# Editing a nanobody against an ankyrin repeat protein

The nanobody covers a patch of helices and adjoining loops on its target, an ankyrin repeat-containing protein from Actinomycetes. The helices present acidic side chains beside small nonpolar ones, while the glycine-rich loops expose their backbone.

Target sequence: MTDMTPAHRAVEMEDLQALRDLLDGGADIHEEYGGLSLLHHAIDVEIDGHNQTGDPLHVDTTAYLLARGADPTRRSGAGTGVSAETTASVAGHWLATCLIEDWKRSHPDGQPDELGR

Starting binder: QLQLVESGGGLVQAGGSLRLSCTASGFQPAMGWFRQGPGKEREFVASIKVINGKTNYADSVKGRFTISRDNAKNTLYLQMNSLKSEDTAVYYCAASLIPGIKLNDPNNPNLYWGKGTRVTVSS

Backbone model:
């Protein structure tokens, strides 16, 4: 918990400026902490915040990560889990689901880039 | 394939303590405990998120039960103190691959379940 990576801490705290600085400084957009990518973690923070507080659902961290090249089809748990796409859909994060559907139109084969599957 | 194996159930006097364990066979970002008492529906007890350690408790157990996880052993625990007769139930470990899922709903189809371990609290 206290050993969370700086990028994952930025996601946890919804600190977009810190996240931008870390990514600009070379942080791995695909890094995992606790088995979750930055994108999986962002979706969780956003939907959990909405569910726990009743505050309106927002999507800014997820949107930013997608804009920085995060791949919503990559699976958590070093490939043993589910994708961020599935995470958003099943958890009811409809804003993230909409953005991922738009991402898929820009990537019509739905394939990760050079990593294969 | 996901497997959840509970242990630690047994007979205990009211006011006593018991610790339940649940070992998971793979990556599980969300885990929790539910229970089903005699003639009752399965109810939420406690949950924990692996990513940040955030916990939630049913009001009926708050202050008496503690959920925790040993990441190295991939094992979930439930420490139950100040046990009451109404805590008598089969306790189920539950998990999901979906980190943002609502763990407080026993009817959520995305939860995976262990076989359960029986706890009996005698007066």
């Amino acid at each position: 918990m206290t050993d969370m990576t700086p990028a994952h801490r930025a996601v946890e705290m919804e600190d977009l400026q810190a996240l931008r600085d870390l990514l600009d400084g070379g942080a791995d957009i695909h890094e995992e902490y606790g088995g979750l990518s930055l994108l999986h973690h962002a979706i969780d923070v956003e939907i959990d915040g909405h569910n726990q507080t009743g505050d309106p659902l927002h999507v800014d961290t997820t949107a930013y990560l997608l804009a920085r090249g995060a791949d919503p089809t990559r699976r958590s748990g070093a490939g043993t889990g589910v994708s961020a796409e599935t995470t958003a859909s099943v958890a009811g994060h409809w804003l993230a689901t909409c953005l991922i559907e738009d991402w898929k139109r820009s990537h019509p084969d739905g394939q990760p880039d050079e990593l294969g599957r | 394939q996901l497997q959840l194996v509970e242990s630690g159930g047994g007979l205990v006097q009211a006011g006593g303590s018991l610790r339940l364990s649940c070992t998971a066979s793979g990556f599980q970002p969300a885990m929790g405990w539910f229970r089903q008492g005699p003639g009752k529906e399965r109810e939420f007890v406690a949950s924990i998120k692996v990513i940040n350690g955030k916990t939630n408790y049913a009001d009926s157990v708050k202050g008496r039960f503690t959920i925790s996880r040993d990441n190295a052993k991939n094992t979930l625990y439930l420490q139950m103190n100040s046990l009451k007769s109404e805590d008598t139930a089969v306790y189920y470990c539950a998990a999901s691959l979906i980190p943002g899922i609502k763990l407080n709903d026993p009817n959520n189809p995305n939860l995976y379940w262990g076989k359960g371990t029986r706890v009996t609290v005698s007066s």

Residues are numbered sequentially along each chain, without an antibody numbering scheme. All structures and changes in binding are computed predictions, not measurements.

At the start, binder Phe27 lies against the glycine-rich loops, Ile51 meets target Tyr33, Leu36 and His41, and binder residues 97 to 100 stretch from target Val82 to Asp44. Binder Lys49, Asn52 and Lys54 engage the acidic side chains. Each round edits the baseline, the best design so far, and is compared with it.

## Round 1: P99Y/G100F

Following P99Y/G100F, predicted affinity for the target falls sharply. In the baseline, binder Pro99 nestles against target Leu36, Asp44 and Thr87, and the Gly100 backbone hydrogen-bonds to that aspartate. The variant cannot be placed reliably, perhaps because two aromatic rings overfill this close-fitting site.

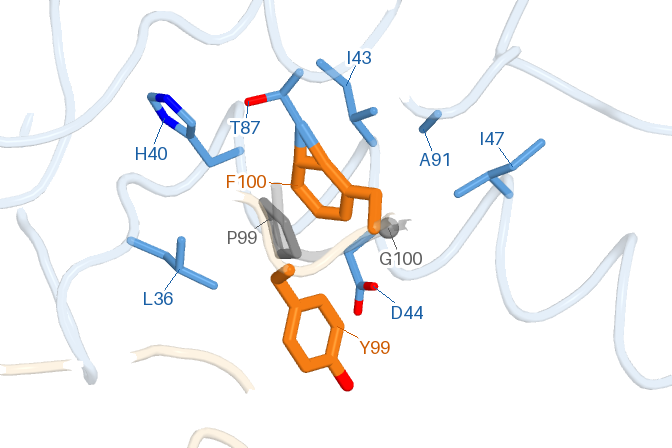
P99Y/G100F near target Leu36, Asp44 and Thr87, with old side chains gray, new ones orange and target residues blue. Here and below, any dashes link polar atoms that lie close in one sampled model; only those that persist from model to model count as bonds in the text.

## Round 2: F27Q/I98V

Introduce F27Q/I98V and the result is a decline in modelled binding. Binder Phe27 spans target Gly35, Ser76, Gly77 and Gly81, whereas glutamine reaches only Gly34 and Gly35. Binder Val98 keeps isoleucine's partners, so losing the flat ring against the loops is the likelier cause, though the edits are not separated.

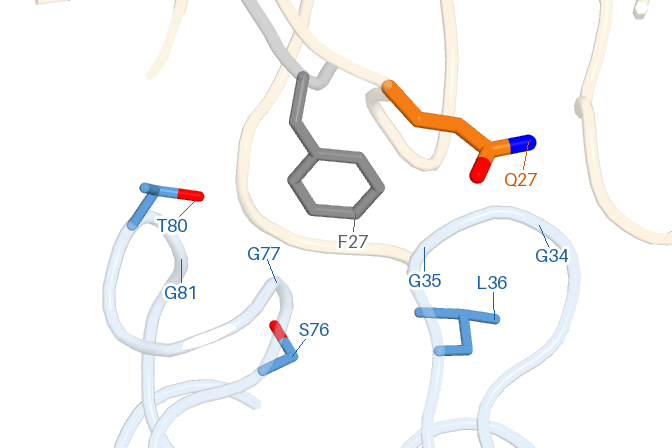
F27Q beside target Gly34, Gly35, Ser76, Gly77 and Gly81.

## Round 3: N52Y/P99Y

Adding N52Y/P99Y is expected to make binding much weaker. Tyrosines replace binder Asn52, which hydrogen-bonds to target Glu12, and the compact Pro99. No dependable bound arrangement emerges. Sharing P99Y with round 1 casts suspicion on that edit without isolating it.

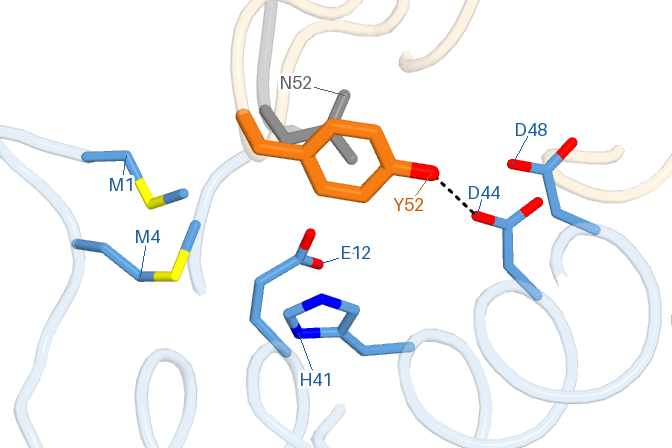
N52Y near target Glu12, His41 and Asp44.

## Round 4: P99R/N110S

Per the model, P99R/N110S probably lowers affinity greatly. Binder Arg99 forms salt bridges with target Glu12 and Asp44, but the nanobody shifts, and its Phe27 leaves target Gly35, Ser76 and Gly77. Binder residue 110 grazes target Val90 either way. Attractive new charge pairs, it seems, can cost more elsewhere than they return.

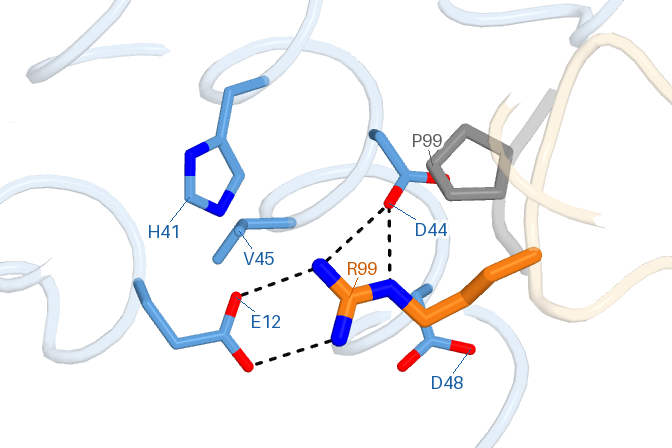
P99R near target Glu12, Asp44 and Asp48, with the old binder laid onto the new pose.

## Round 5: L103F/N108D

L103F/N108D appears to improve predicted binding. Neither binder position holds a lasting target contact before or after, and binder Ile98 loses its packing against target Val82 and Thr87. The contacts do not explain the gain. Both edits enter the baseline.

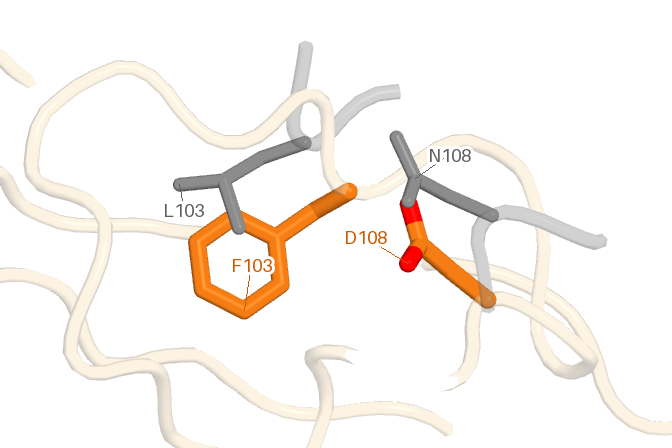
L103F/N108D, with no target residue close enough to draw.

## Round 6: L97R/K102I

With L97R/K102I, computed affinity decreases from the new baseline. Binder Arg97 trades leucine's packing against target Gly81 and Val82 for a hydrogen bond to the Thr80 backbone. Binder residue 102 still only brushes target Asn51. Binder Pro99 and Gly100 both lose their hold on target Asp44, which may account for the decline.

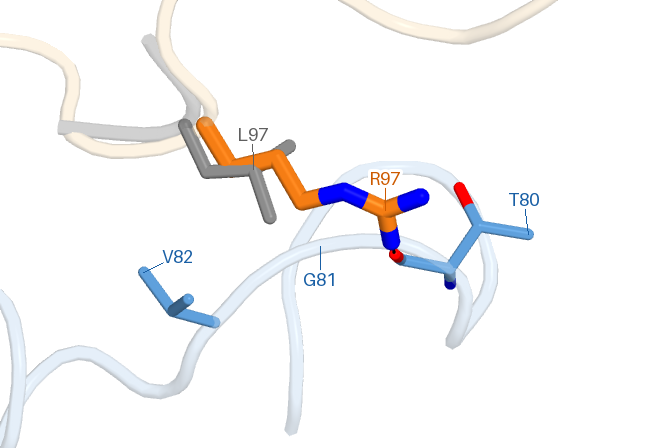
L97R beside target Thr80, Gly81 and Val82.

## Round 7: K54Q/I98V

Introducing K54Q/I98V brings a steep decline in predicted binding. Binder Lys54's salt bridge to target Asp48 gives way to a neutral hydrogen bond with target Gln52. Binder Val98 touches target Thr87 as well as Val90, but Phe27 and Leu97 lose some loop contacts. The missing charge is a plausible cause, although valine may contribute.

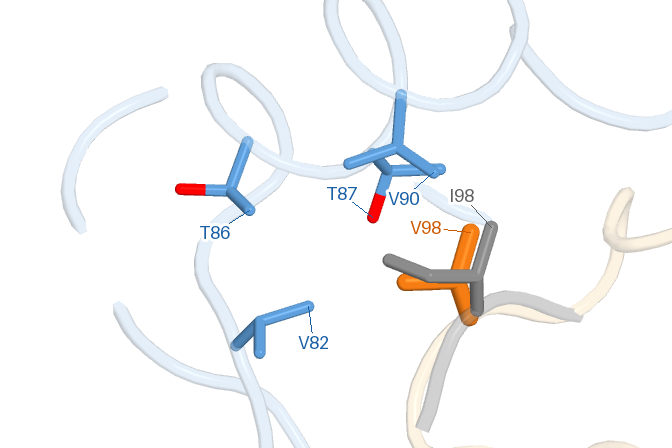
I98V beside target Val82, Thr86, Thr87 and Val90.

## Round 8: I51D/N52Y

Adding I51D/N52Y should, by prediction, weaken binding considerably. Binder Ile51 normally rests on target Tyr33, Leu36 and His41, where burying a charged aspartate would probably be costly. The binder also gives up the asparagine that bonds to target Glu12. The variant's placement is too uncertain to trace new contacts.

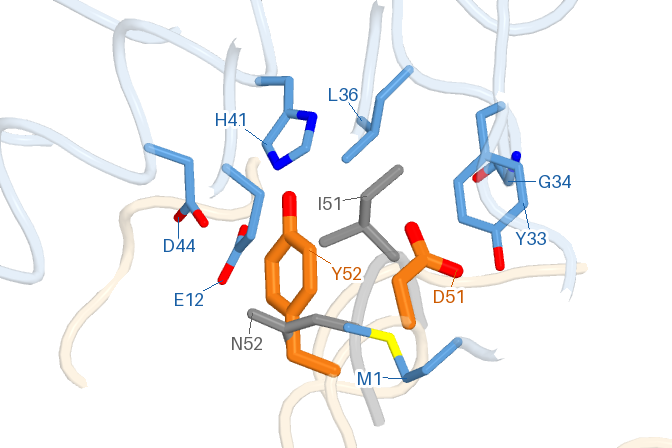
I51D/N52Y near target Glu12, Tyr33, Leu36 and His41.

## Round 9: L97Q/P99A

According to the model, L97Q/P99A probably boosts affinity. Binder Gln97 hydrogen-bonds to the target's Thr80 backbone while retaining contact with Val82, which arginine lost. Binder Ala99 still fits against target Leu36 and Asp44, and Lys102 settles against target Asn51, although Gly100 loses its hydrogen bond. Either edit could supply the gain, and both are carried forward.

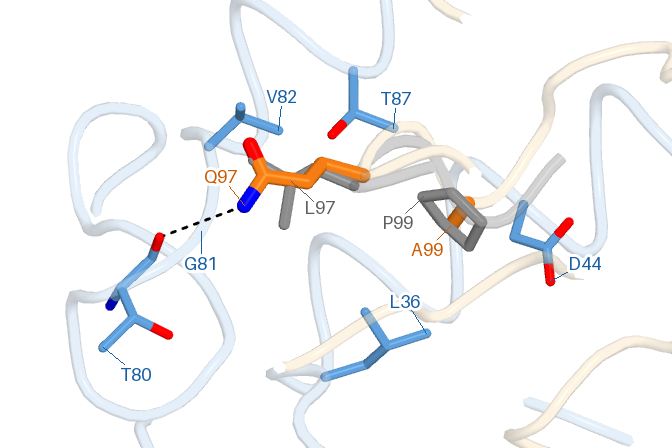
L97Q/P99A near target Leu36, Asp44, Thr80 and Val82.

## Round 10: P29A

P29A appears to strengthen modelled binding. Alanine gives up proline's contact with target Leu36, and binder Gln97 slips off target Val82. In exchange, binder Phe27 regains target Gly81, Ile98 regains target Val82, and Gly100 again bonds to target Asp44. Removing a rigid proline may let the binder's loops settle more closely. The edit joins the baseline.

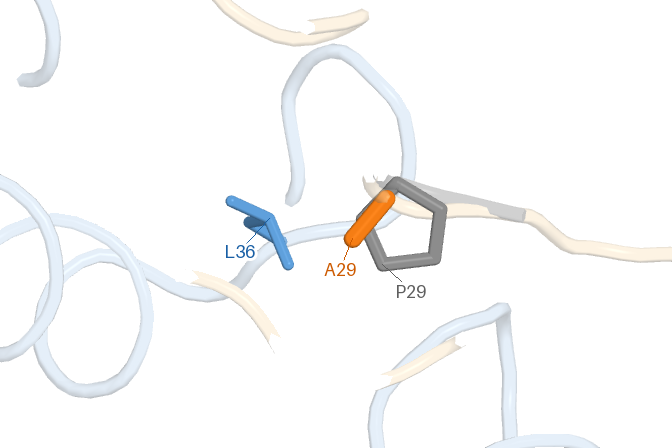
P29A beside target Leu36.

## Round 11: N110D

After N110D, predicted affinity stays near the baseline's. Asparagine and aspartate have similar shapes, and both lean on target Val90, suggesting that charge matters little here. The edit is not kept.

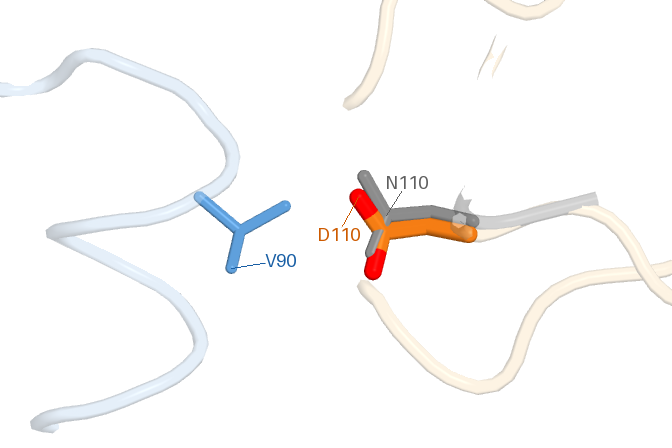
N110D beside target Val90.

## Round 12: F27L/I51Y

Introduce F27L/I51Y and computed binding drops steeply. Binder Leu27 only skims the loops that phenylalanine covered. Binder Tyr51 reaches target Met4 and hydrogen-bonds to Asp44, but the bonds from binder Asn52 to target Glu12 and from binder Gly100 to target Asp44 disappear. The larger ring may win its contacts at its neighbors' expense.

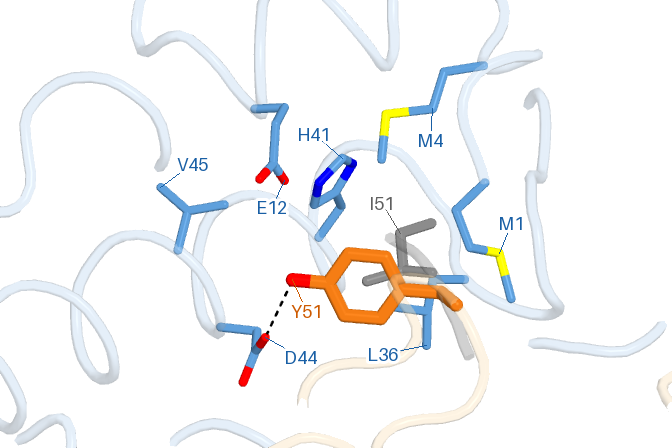
I51Y near target Met4, Leu36, His41 and Asp44.

## Round 13: I51A/I98N

Adding I51A/I98N is predicted to leave binding far weaker. Alanine shortens the binder side chain facing target Tyr33, Leu36 and His41, while polar asparagine replaces the isoleucine covering target Val82, Thr87 and Val90. No trustworthy complex results, plausibly because two hydrophobic contacts erode at once.

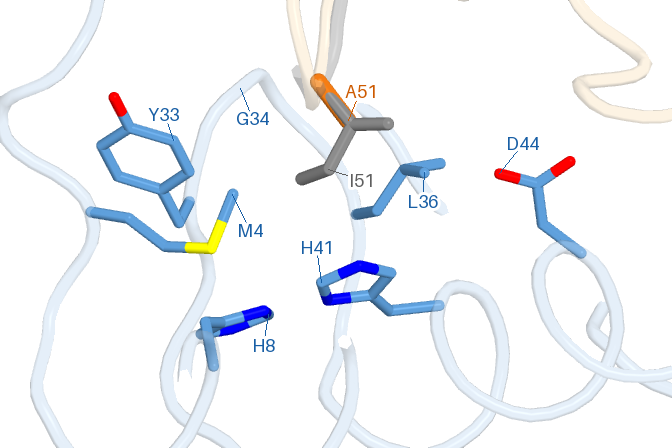
I51A near target Tyr33, Leu36 and His41, with the variant laid onto the earlier design's pose.

## Round 14: N56W

In the model, N56W probably leaves affinity about the same. Binder Asn56 scarcely reaches target Gln52, whereas tryptophan lies against it and forms a hydrogen bond. Binder Asn110 meanwhile loses target Val90, possibly offsetting the gain. The baseline stands.

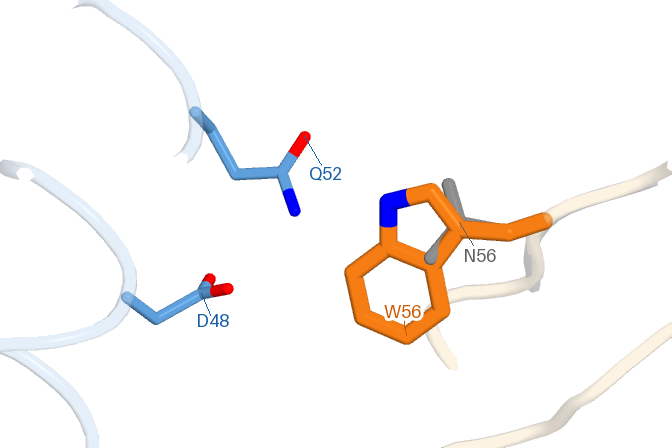
N56W near target Asp48 and Gln52.

## Round 15: F27L/I51V

F27L/I51V appears to impair predicted binding. Binder Val51 preserves isoleucine's partners, but Leu27 retains only target Gly35, again pointing to the missing ring. The penalty is milder than in round 12, which also carries F27L, so valine seems to suit position 51 better than tyrosine does.

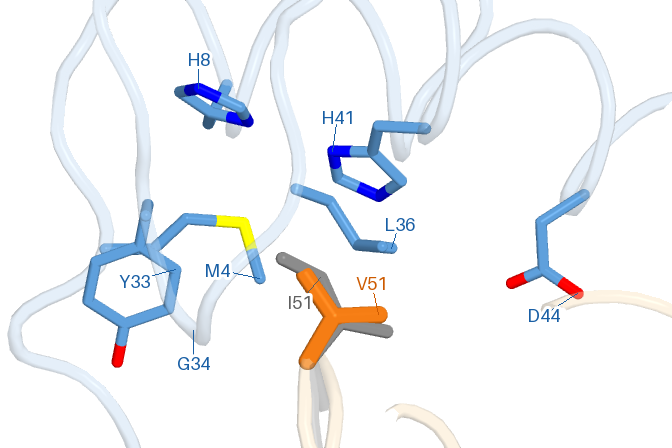
I51V beside target Tyr33, Leu36 and His41.

## Round 16: N56H

Following N56H, modelled affinity is essentially maintained. Like tryptophan, histidine rests against target Gln52 and hydrogen-bonds to it. Such a bond may merely replace one with water, yielding little net benefit. The binder keeps Asn56.

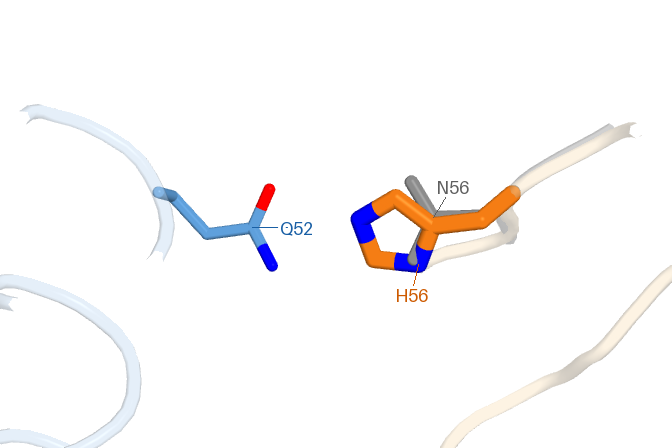
N56H beside target Gln52.

## Round 17: K49L/I101Y

Introducing K49L/I101Y gives a decline in expected binding. Leucine cannot reproduce binder Lys49's salt bridges to target Asp44 and Asp48, and binder Ala99 and Gly100 also release Asp44. Binder Tyr101 loses isoleucine's faint touch on target Ala91. A new salt bridge from binder Lys102 to target Asp48 apparently fails to compensate.

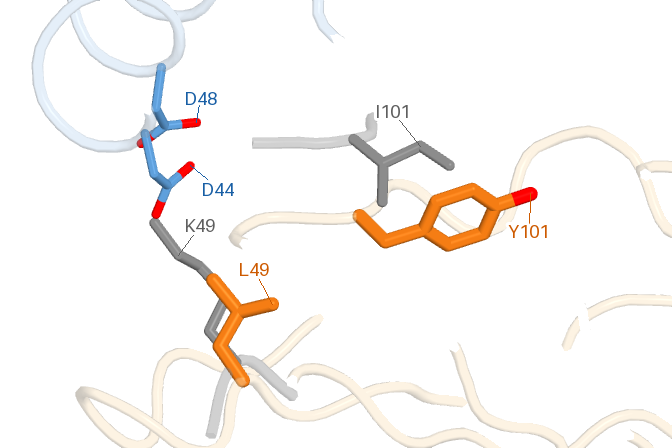
K49L/I101Y with target Asp44 and Asp48.

## Round 18: A29P/A99P

Adding A29P/A99P should make modelled binding much weaker. The restored prolines recover their old contacts, yet binder Phe27, Ile98 and Lys102 lose target Gly81, Val82 and Asn51, respectively. As round 10 suggests, rigid residues may fit locally while holding other side chains out of place.

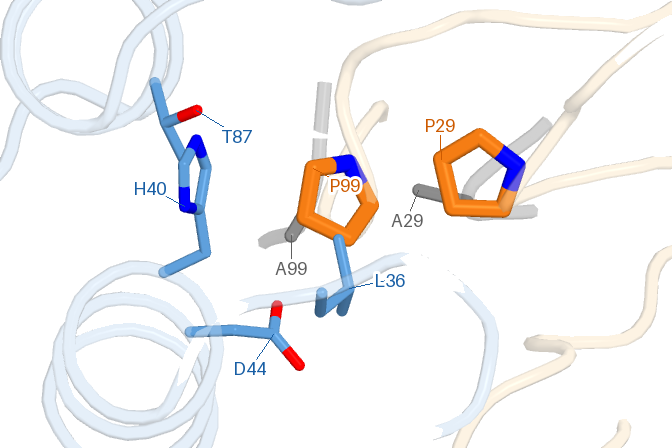
A29P/A99P near target Leu36, His40, Asp44 and Thr87.

## Round 19: F27L/N110Q

Per the model, F27L/N110Q probably lowers affinity. Binder Gln110 keeps the contact with target Val90, but Leu27 again holds only target Gly35, and binder Ala99 loses target Leu36. Leucine is hydrophobic but lacks the broad, flat face these loops seem to prefer.

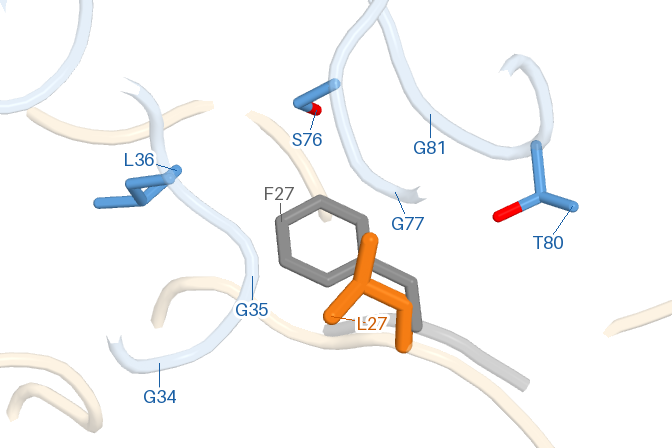
F27L beside target Gly35, Leu36, Ser76, Gly77 and Gly81.

## The resulting design: P29A/L97Q/P99A/L103F/N108D

The best design is the baseline set in round 10. It is predicted to bind far better than the start, and its interface is modelled with confidence.

Final binder: QLQLVESGGGLVQAGGSLRLSCTASGFQAAMGWFRQGPGKEREFVASIKVINGKTNYADSVKGRFTISRDNAKNTLYLQMNSLKSEDTAVYYCAASQIAGIKFNDPNDPNLYWGKGTRVTVSS

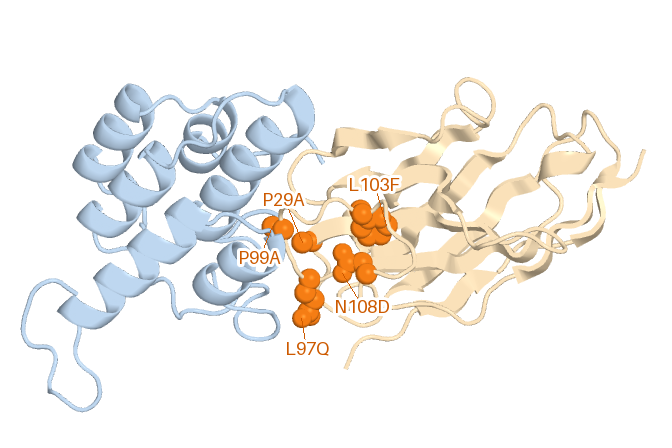
The final complex, with the target pale blue, the binder pale orange and the side chains of P29A/L97Q/P99A/L103F/N108D as orange spheres.

## What this target wants from a binder

The predictions favor an aromatic ring at binder position 27 against the glycine-rich loops, with branched hydrophobic side chains at 51 and 98. They also favor partners for the target's acids: binder Lys49 for Asp44 and Asp48, binder Lys54 for Asp48, binder Asn52 for Glu12, and the binder's Gly100 backbone for Asp44. Most of these preferences are inferred from paired edits.

Around this core of the binder, alanine is favored over proline at 29, the only gain traced to a single edit. Gln97 with Ala99 is favored as a pair, as is Phe103 with Asp108, for reasons the contacts leave open in the latter case. The single edits at 56 and 110 make little difference.

The predictions argue against bulky residues at binder positions 99 and 100, neutral replacements for Lys49 or Lys54, tyrosine at 52, and loss of the ring at 27. At 51, they disfavor designs with a charged, tiny or oversized side chain. New contacts seem to help only when most of the existing interface stays seated.